# Fitting a minibinder to a helix-turn-helix regulator

An arginine stands on a target helix right beside an isoleucine, putting a positive charge at the edge of a largely nonpolar surface. The target is a helix-turn-helix transcriptional regulator from Bacillales, and the binder is a helical miniprotein of 92 residues.

Target: MLGTRLKALRIKKNLTQKQLAEKINVTNVSVSGYESGNRTPDTDTLQLIADFFEVSTDYLLGRSNHPQLTAEKDLEVDAEVDELMKILEAMPLEERKEMEARILAYAQGLADAKKRK

Starting binder: SNSDSGGLSPETSERLLKIFEELDSESIRRFFEHLLEETAKEQAKTPESKEKIVRELREPALKLADRAVTPEDALNGVKMVMAMVAKAAAAQ

Computed backbone of the complex, before any changes:
Amino acid sequence: MLGTRLKALRIKKNLTQKQLAEKINVTNVSVSGYESGNRTPDTDTLQLIADFFEVSTDYLLGRSNHPQLTAEKDLEVDAEVDELMKILEAMPLEERKEMEARILAYAQGLADAKKRK
Amino acid sequence: SNSDSGGLSPETSERLLKIFEELDSESIRRFFEHLLEETAKEQAKTPESKEKIVRELREPALKLADRAVTPEDALNGVKMVMAMVAKAAAAQ
């Protein structure tokens, strides 16, 4: 979990592994090890990563699915979202399917446009 | 999660995850703008209500897009946008 999230965060900021290593005061080999899952950062390094990317340590460790929330707050938000999504279940099934199809078609169009670049 | 997410089918969720793997940050922002528009269009009672919902929720929706780090984060953001619109539409 940490390795995949760390790599995604680094790429989102357009950083190489070496550039990230410099920002969090570790070696390039250490960043490579963190991202591959071969090495686990110590507590101080984990905190530096969290601070640099402005995410919670719980998110880095996979205890939260929301980048800026603790595990406890994540559970509260997820429960609220689940309750509100039940309102959408009252929508007729065919209308819901049509909305989902339009959303998917748009998303696919964005992906197709990127490939042409 | 094993719950169907209420508003998104498991099939749609899986397809969105694969698409999000291909999108850059700008494309994800544009998708969230479109998602807000489509969800509000489907749930608002009037064109005026739809416009109000879109205007009020645009910044929160884009914040979710900007905070998304992985495809799974983006999918969670989709569910949150749909939930926010449902709440706003119910208040109309």

The structures and the effects of every substitution are inferred by computation, not measured.

That arginine is the target's Arg102. The binder's first two helices follow the target from Glu100 to Lys115, its fourth helix lies against target Val77 to Leu88, and the loop before that helix meets target Lys12 and Tyr59.

## Glutamine in place of Arg67, leucine in place of Ala90

Binder Arg67 rests against target Gln68, while Ala90, in the fourth helix, has no steady partner. These substitutions, placed in the starting design, shift predicted binding favorably, and both are carried forward. Gln67 keeps the Gln68 contact, and Leu90 reaches target Ile87. Extra nonpolar contact is a plausible reason, though neither substitution is tried alone.

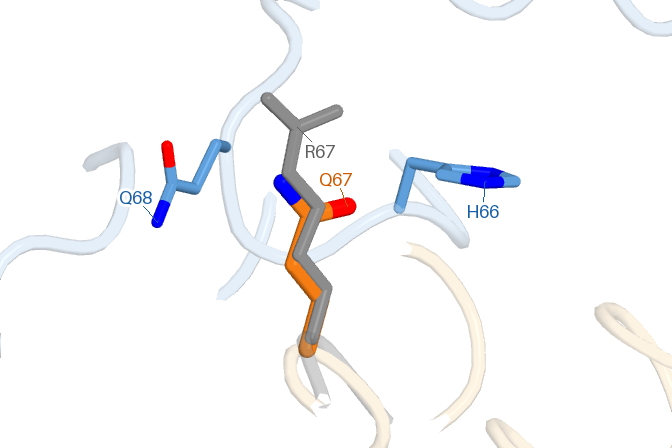
Glutamine in place of Arg67 near target His66 and Gln68, with the old side chain gray, the new one orange and target residues blue. Only one of the repeated predictions is pictured each time, with dashes for its possible hydrogen bonds; some don't hold up in repeat predictions, and the text doesn't count them.

## Serine in place of Asp4

Asp4, in the binder's opening loop, makes no lasting contact with the target. Serine is modeled here and appears to leave binding unaffected, so Asp4 stays. Serine finds no partner either, which suggests that the charge here matters little.

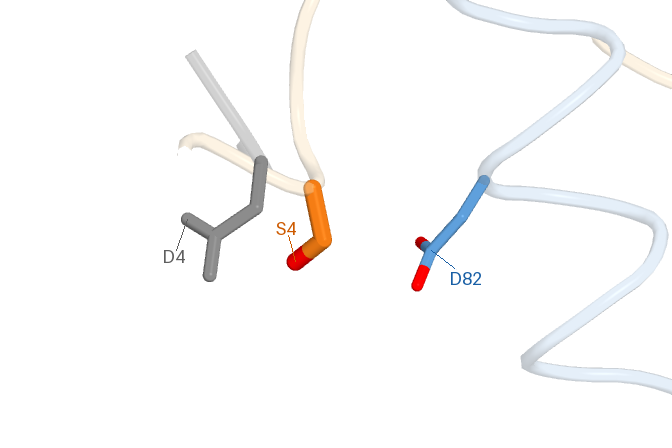
Serine in place of Asp4, shown with target Asp82.

## Methionine in place of Leu8, proline in place of Asp24

Both sit in binder loops, Leu8 against target Glu100 and Asp24 grazing target Lys114. With the pair in place, predicted binding stays level, and neither is kept. Met8 and Pro24 reproduce the old contacts, apparently offering the target nothing new.

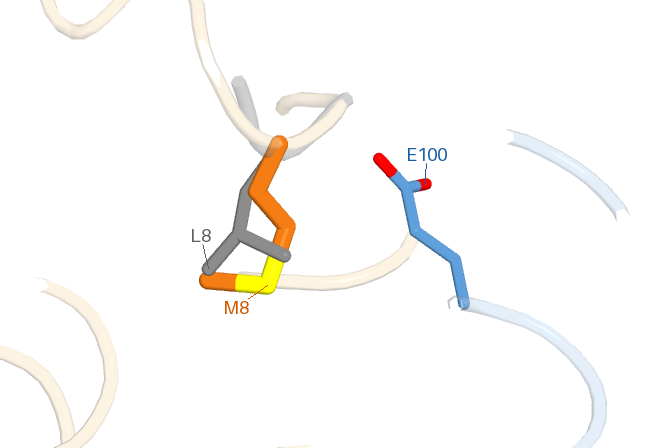
Methionine in place of Leu8, beside target Glu100.

## Arginine in place of Glu22, methionine in place of Glu38

Binder Glu22, in the first helix, touches target Ala111, makes a backbone hydrogen bond to Lys114 and pairs with Lys115. Glu38, in the second, forms a salt bridge with target Arg102. The predicted effect is neutral, and the glutamates remain. Arg22 only brushes the target, while Met38 lies against Arg102 and Ile103. Either the lost salt bridges contribute little or the new packing compensates.

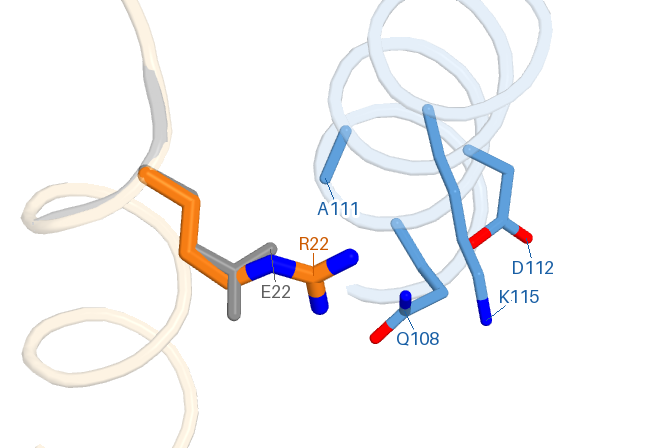
Arginine in place of Glu22, with target Gln108, Ala111, Asp112 and Lys115.

## Alanine in place of Ser3, glutamate in place of Ser27

Ser3, in the opening loop, has no steady contact, and Ser27, in the second helix, touches target Leu110. Placed in the best design so far, the substitutions leave predicted binding where it was and are dropped. Ala3 remains unengaged, and Glu27 trades the Leu110 contact for a salt bridge with target Lys114. Competition from water may limit what that ion pair is worth.

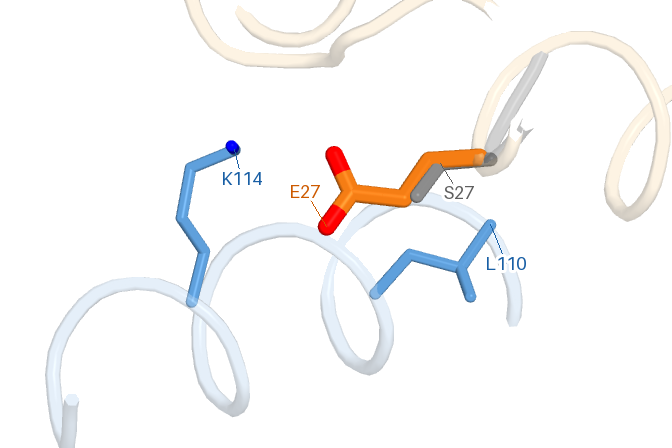
Glutamate in place of Ser27, near target Leu110 and Lys114.

## Phenylalanine in place of Leu16

Leu16, in the binder's first helix, leans on target Leu104. The modeled phenylalanine appears to make no real difference to binding, so leucine stays. The ring also reaches target Ile103 and Ala107, but binder Ser9 and Thr12 lose their hydrogen bonds to target Glu100, perhaps cancelling the gain.

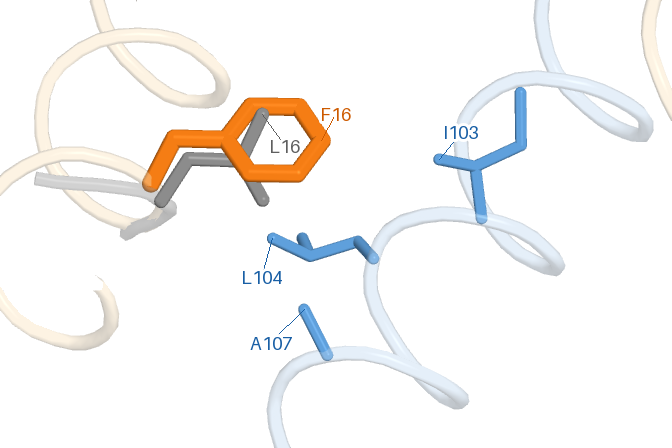
Phenylalanine in place of Leu16, with target Ile103, Leu104 and Ala107.

## Asparagine in place of Glu38

Binder Glu38 both lies against target Arg102 and pairs with its charge. With asparagine there, computed binding holds level, and the substitution is set aside. The shorter, neutral side chain hardly reaches the arginine. Together with the methionine result, this suggests that the salt bridge is dispensable.

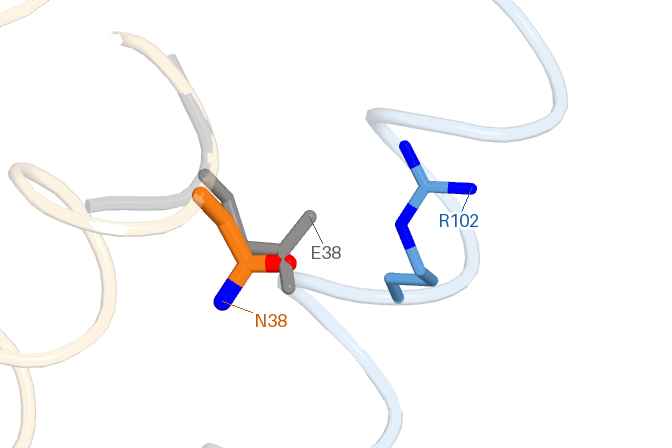
Asparagine in place of Glu38, near target Arg102.

## Histidine in place of Met82

Met82, in the binder's fourth helix, sits against target Met85 and Leu88. The predicted effect of histidine is neutral, and Met82 is retained. Histidine touches the same two residues, so this position seems to tolerate some polarity.

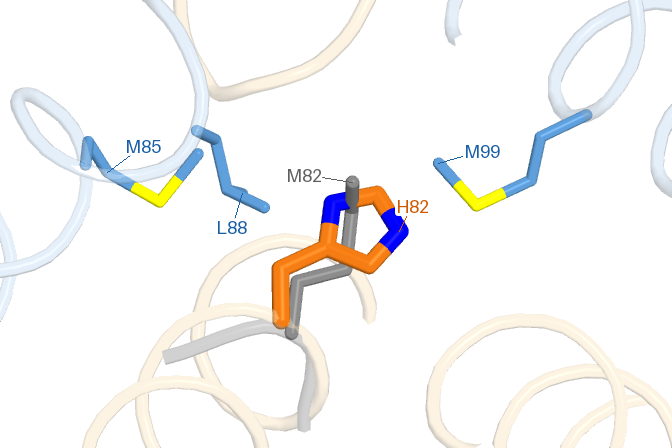
Histidine in place of Met82, with target Met85, Leu88 and Met99.

## Leucine in place of Gln43

Gln43, in the binder's second helix, touches target Leu88. Leucine, placed in the best design so far, shifts predicted binding favorably and is carried forward. It contacts both Leu88 and Met91 of the target. A hydrocarbon side chain probably suits this greasy patch better than an amide, which gives up hydrogen bonds to water on burial.

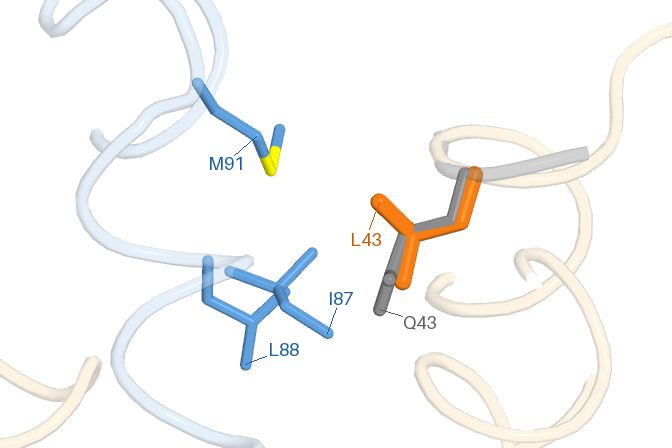
Leucine in place of Gln43, with target Ile87, Leu88 and Met91.

## Arginine in place of Leu23, glutamine in place of Phe31

Binder Leu23, in a loop, covers target Leu110 and Ala111, while Phe31, in the second helix, covers target Ile103 and Ala107. In the model, this pair appears to impair binding severely, and it is rejected. Arg23 has no steady contact. Gln31 still touches Ala107 and hydrogen bonds to the target backbone there and at Ile103. Lost hydrophobic burial is the likely cost, though it cannot be divided between the two.

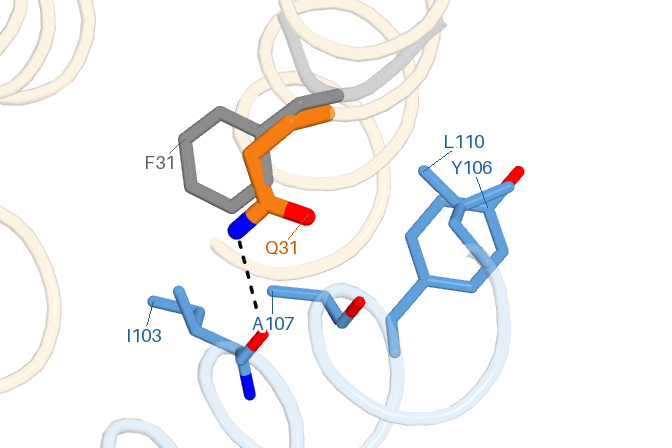
Glutamine in place of Phe31, with target Ile103, Tyr106, Ala107 and Leu110.

## Glutamate in place of Ser25, aspartate in place of Thr70

Ser25, in the binder's second helix, just reaches target Lys12, and Thr70, in a loop, skims target Ala8 and Tyr59. With both acids in place, predicted binding falls, and they are discarded. Glu25 still grazes Lys12, and Asp70 grazes only Tyr59. Such small contact changes do not explain the loss.

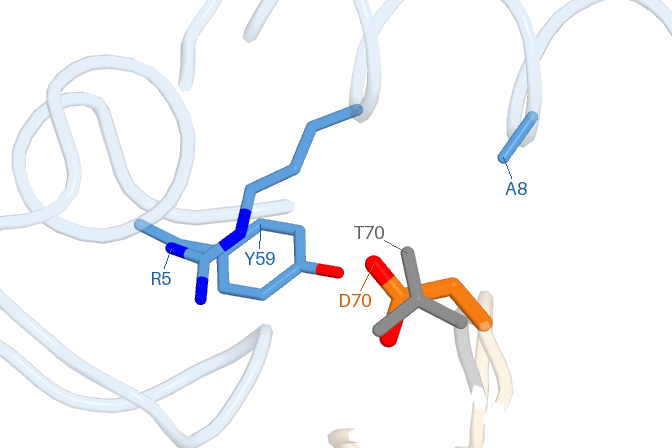
Aspartate in place of Thr70, with target Arg5, Ala8 and Tyr59.

## Proline in place of Leu43

Binder Leu43 rests on target Leu88 and Met91. The predicted effect of proline is unfavorable, so leucine stays. Pro43 holds no steady contact, and its neighbor Glu42 loses touch with target Met99. Proline probably both lacks the necessary reach and disturbs the helix.

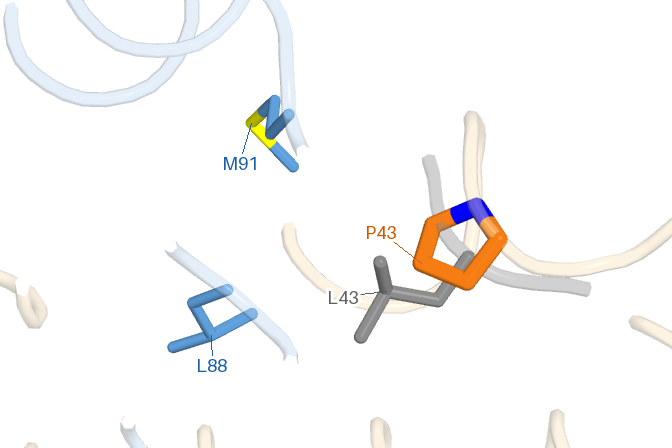
Proline in place of Leu43, near target Leu88 and Met91.

## Tryptophan in place of Asn2, tyrosine in place of Glu42

Asn2, in the opening loop, has no steady partner. Glu42, in the second helix, touches target Met99 and pairs with Arg102, but lies near the like charge of target Glu95. The two aromatics leave predicted binding about where it was and are not kept. Trp2 reaches target Arg96 and Glu100, while Tyr42 spreads from Met91 to Arg102, hydrogen bonding to Glu98 and Arg102. The contacts do not explain why this broader footprint brings no gain.

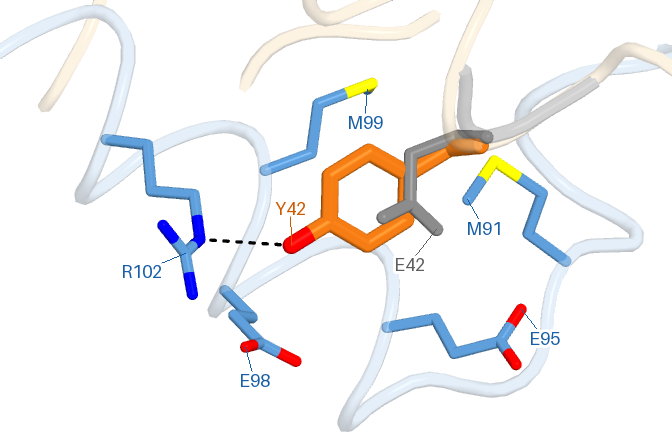
Tyrosine in place of Glu42, with target Met91, Glu95, Glu98, Met99 and Arg102.

## Glycine in place of Gln67

Gln67, in the binder's third helix, lies against target Gln68. Glycine is modeled here and appears to weaken binding, so glutamine remains. Gly67 loses that contact and merely brushes target Lys12 and Pro67. Both arginine and glutamine reach Gln68, so side-chain length may matter, and glycine may also loosen the helix.

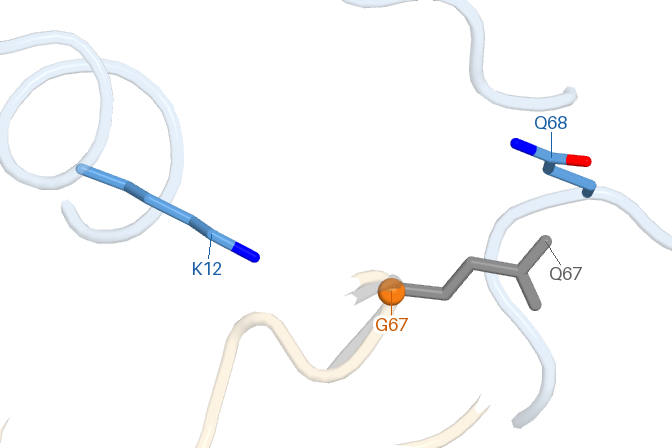
Glycine in place of Gln67, with target Lys12 and Gln68.

## Proline in place of Leu35, lysine in place of Ala68

Leu35, in the binder's second helix, meets target Ile103, and Ala68, in a loop, makes a backbone hydrogen bond to target Lys12. With these substitutions in place, predicted binding falls sharply, and both are rejected. The binder cannot be placed reliably, so there are no new contacts to read. Proline could break the helix and lysine could repel Lys12, but their effects are not separated.

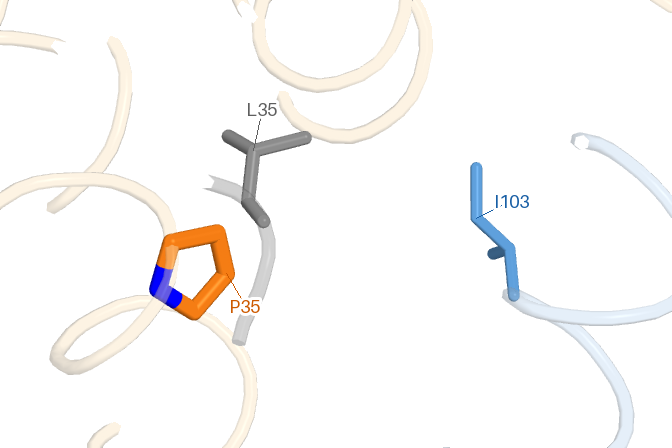
Proline in place of Leu35, shown with target Ile103.

## Arginine in place of Glu42, glutamine in place of Met82

Binder Glu42 still touches target Met99, between the opposite charges of Glu95 and Arg102, and binder Met82 rests on target Met85 and Leu88. The predicted effect is favorable, and both substitutions are kept. Arg42 lies along target Met91, Glu95 and Met99, while Gln82 preserves the methionine's contacts. Elsewhere, binder Asn76 gains a hydrogen bond to target His66.

Relief of repulsion with Glu95 may help, but cannot be the whole account: the tyrosine design also removes it without gain, and Arg42 brings its own like charge near Arg102. Neither substitution can take the credit alone.

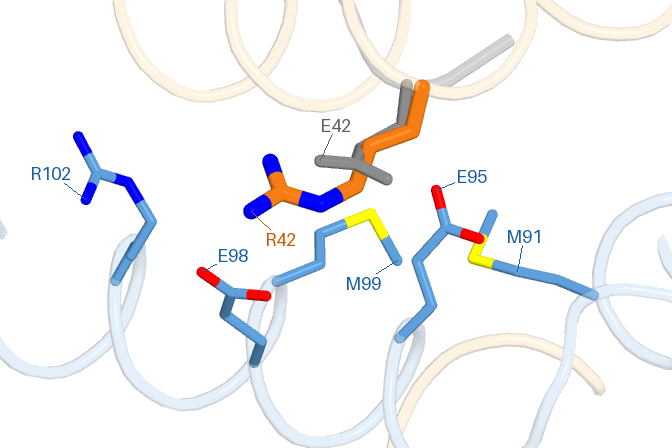
Arginine in place of Glu42, with target Met91, Glu95, Glu98, Met99 and Arg102.

## What this target wants

The best design carries Arg42, Leu43, Gln67, Gln82 and Leu90. It is predicted to bind far better than the starting design, through a confidently modeled interface.

Best design: SNSDSGGLSPETSERLLKIFEELDSESIRRFFEHLLEETAKRLAKTPESKEKIVRELREPALKLADQAVTPEDALNGVKMVQAMVAKAALAQ

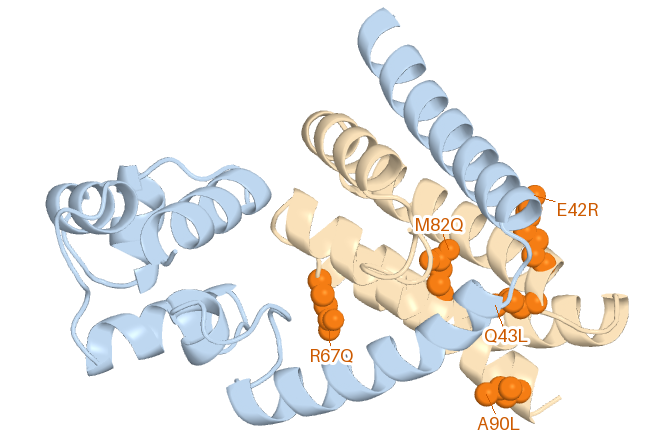
The whole complex, with the target pale blue, the binder pale orange and side chains that differ from the start as orange spheres.

The predictions favor nonpolar cover on two target surfaces. Binder Leu16, Ile19, Leu23, Phe31 and Leu35 cover the stripe from target Ile103 to Ala111. Binder Leu43 meets target Leu88 and Met91, the only gain traced to a single substitution, and Leu90 meets target Ile87 nearby. Binder Val69 and Asp73 hold target Tyr59 from start to finish, though neither is varied.

Around these surfaces, the predictions favor glutamine over glycine at binder position 67, and arginine at 42 together with glutamine at 82. They show little preference for an acid at 38 opposite target Arg102, and added salt bridges or aromatic bulk do not necessarily help. They argue against proline in the second helix, polar residues at 23 and 31 together, and paired acids at 25 and 70.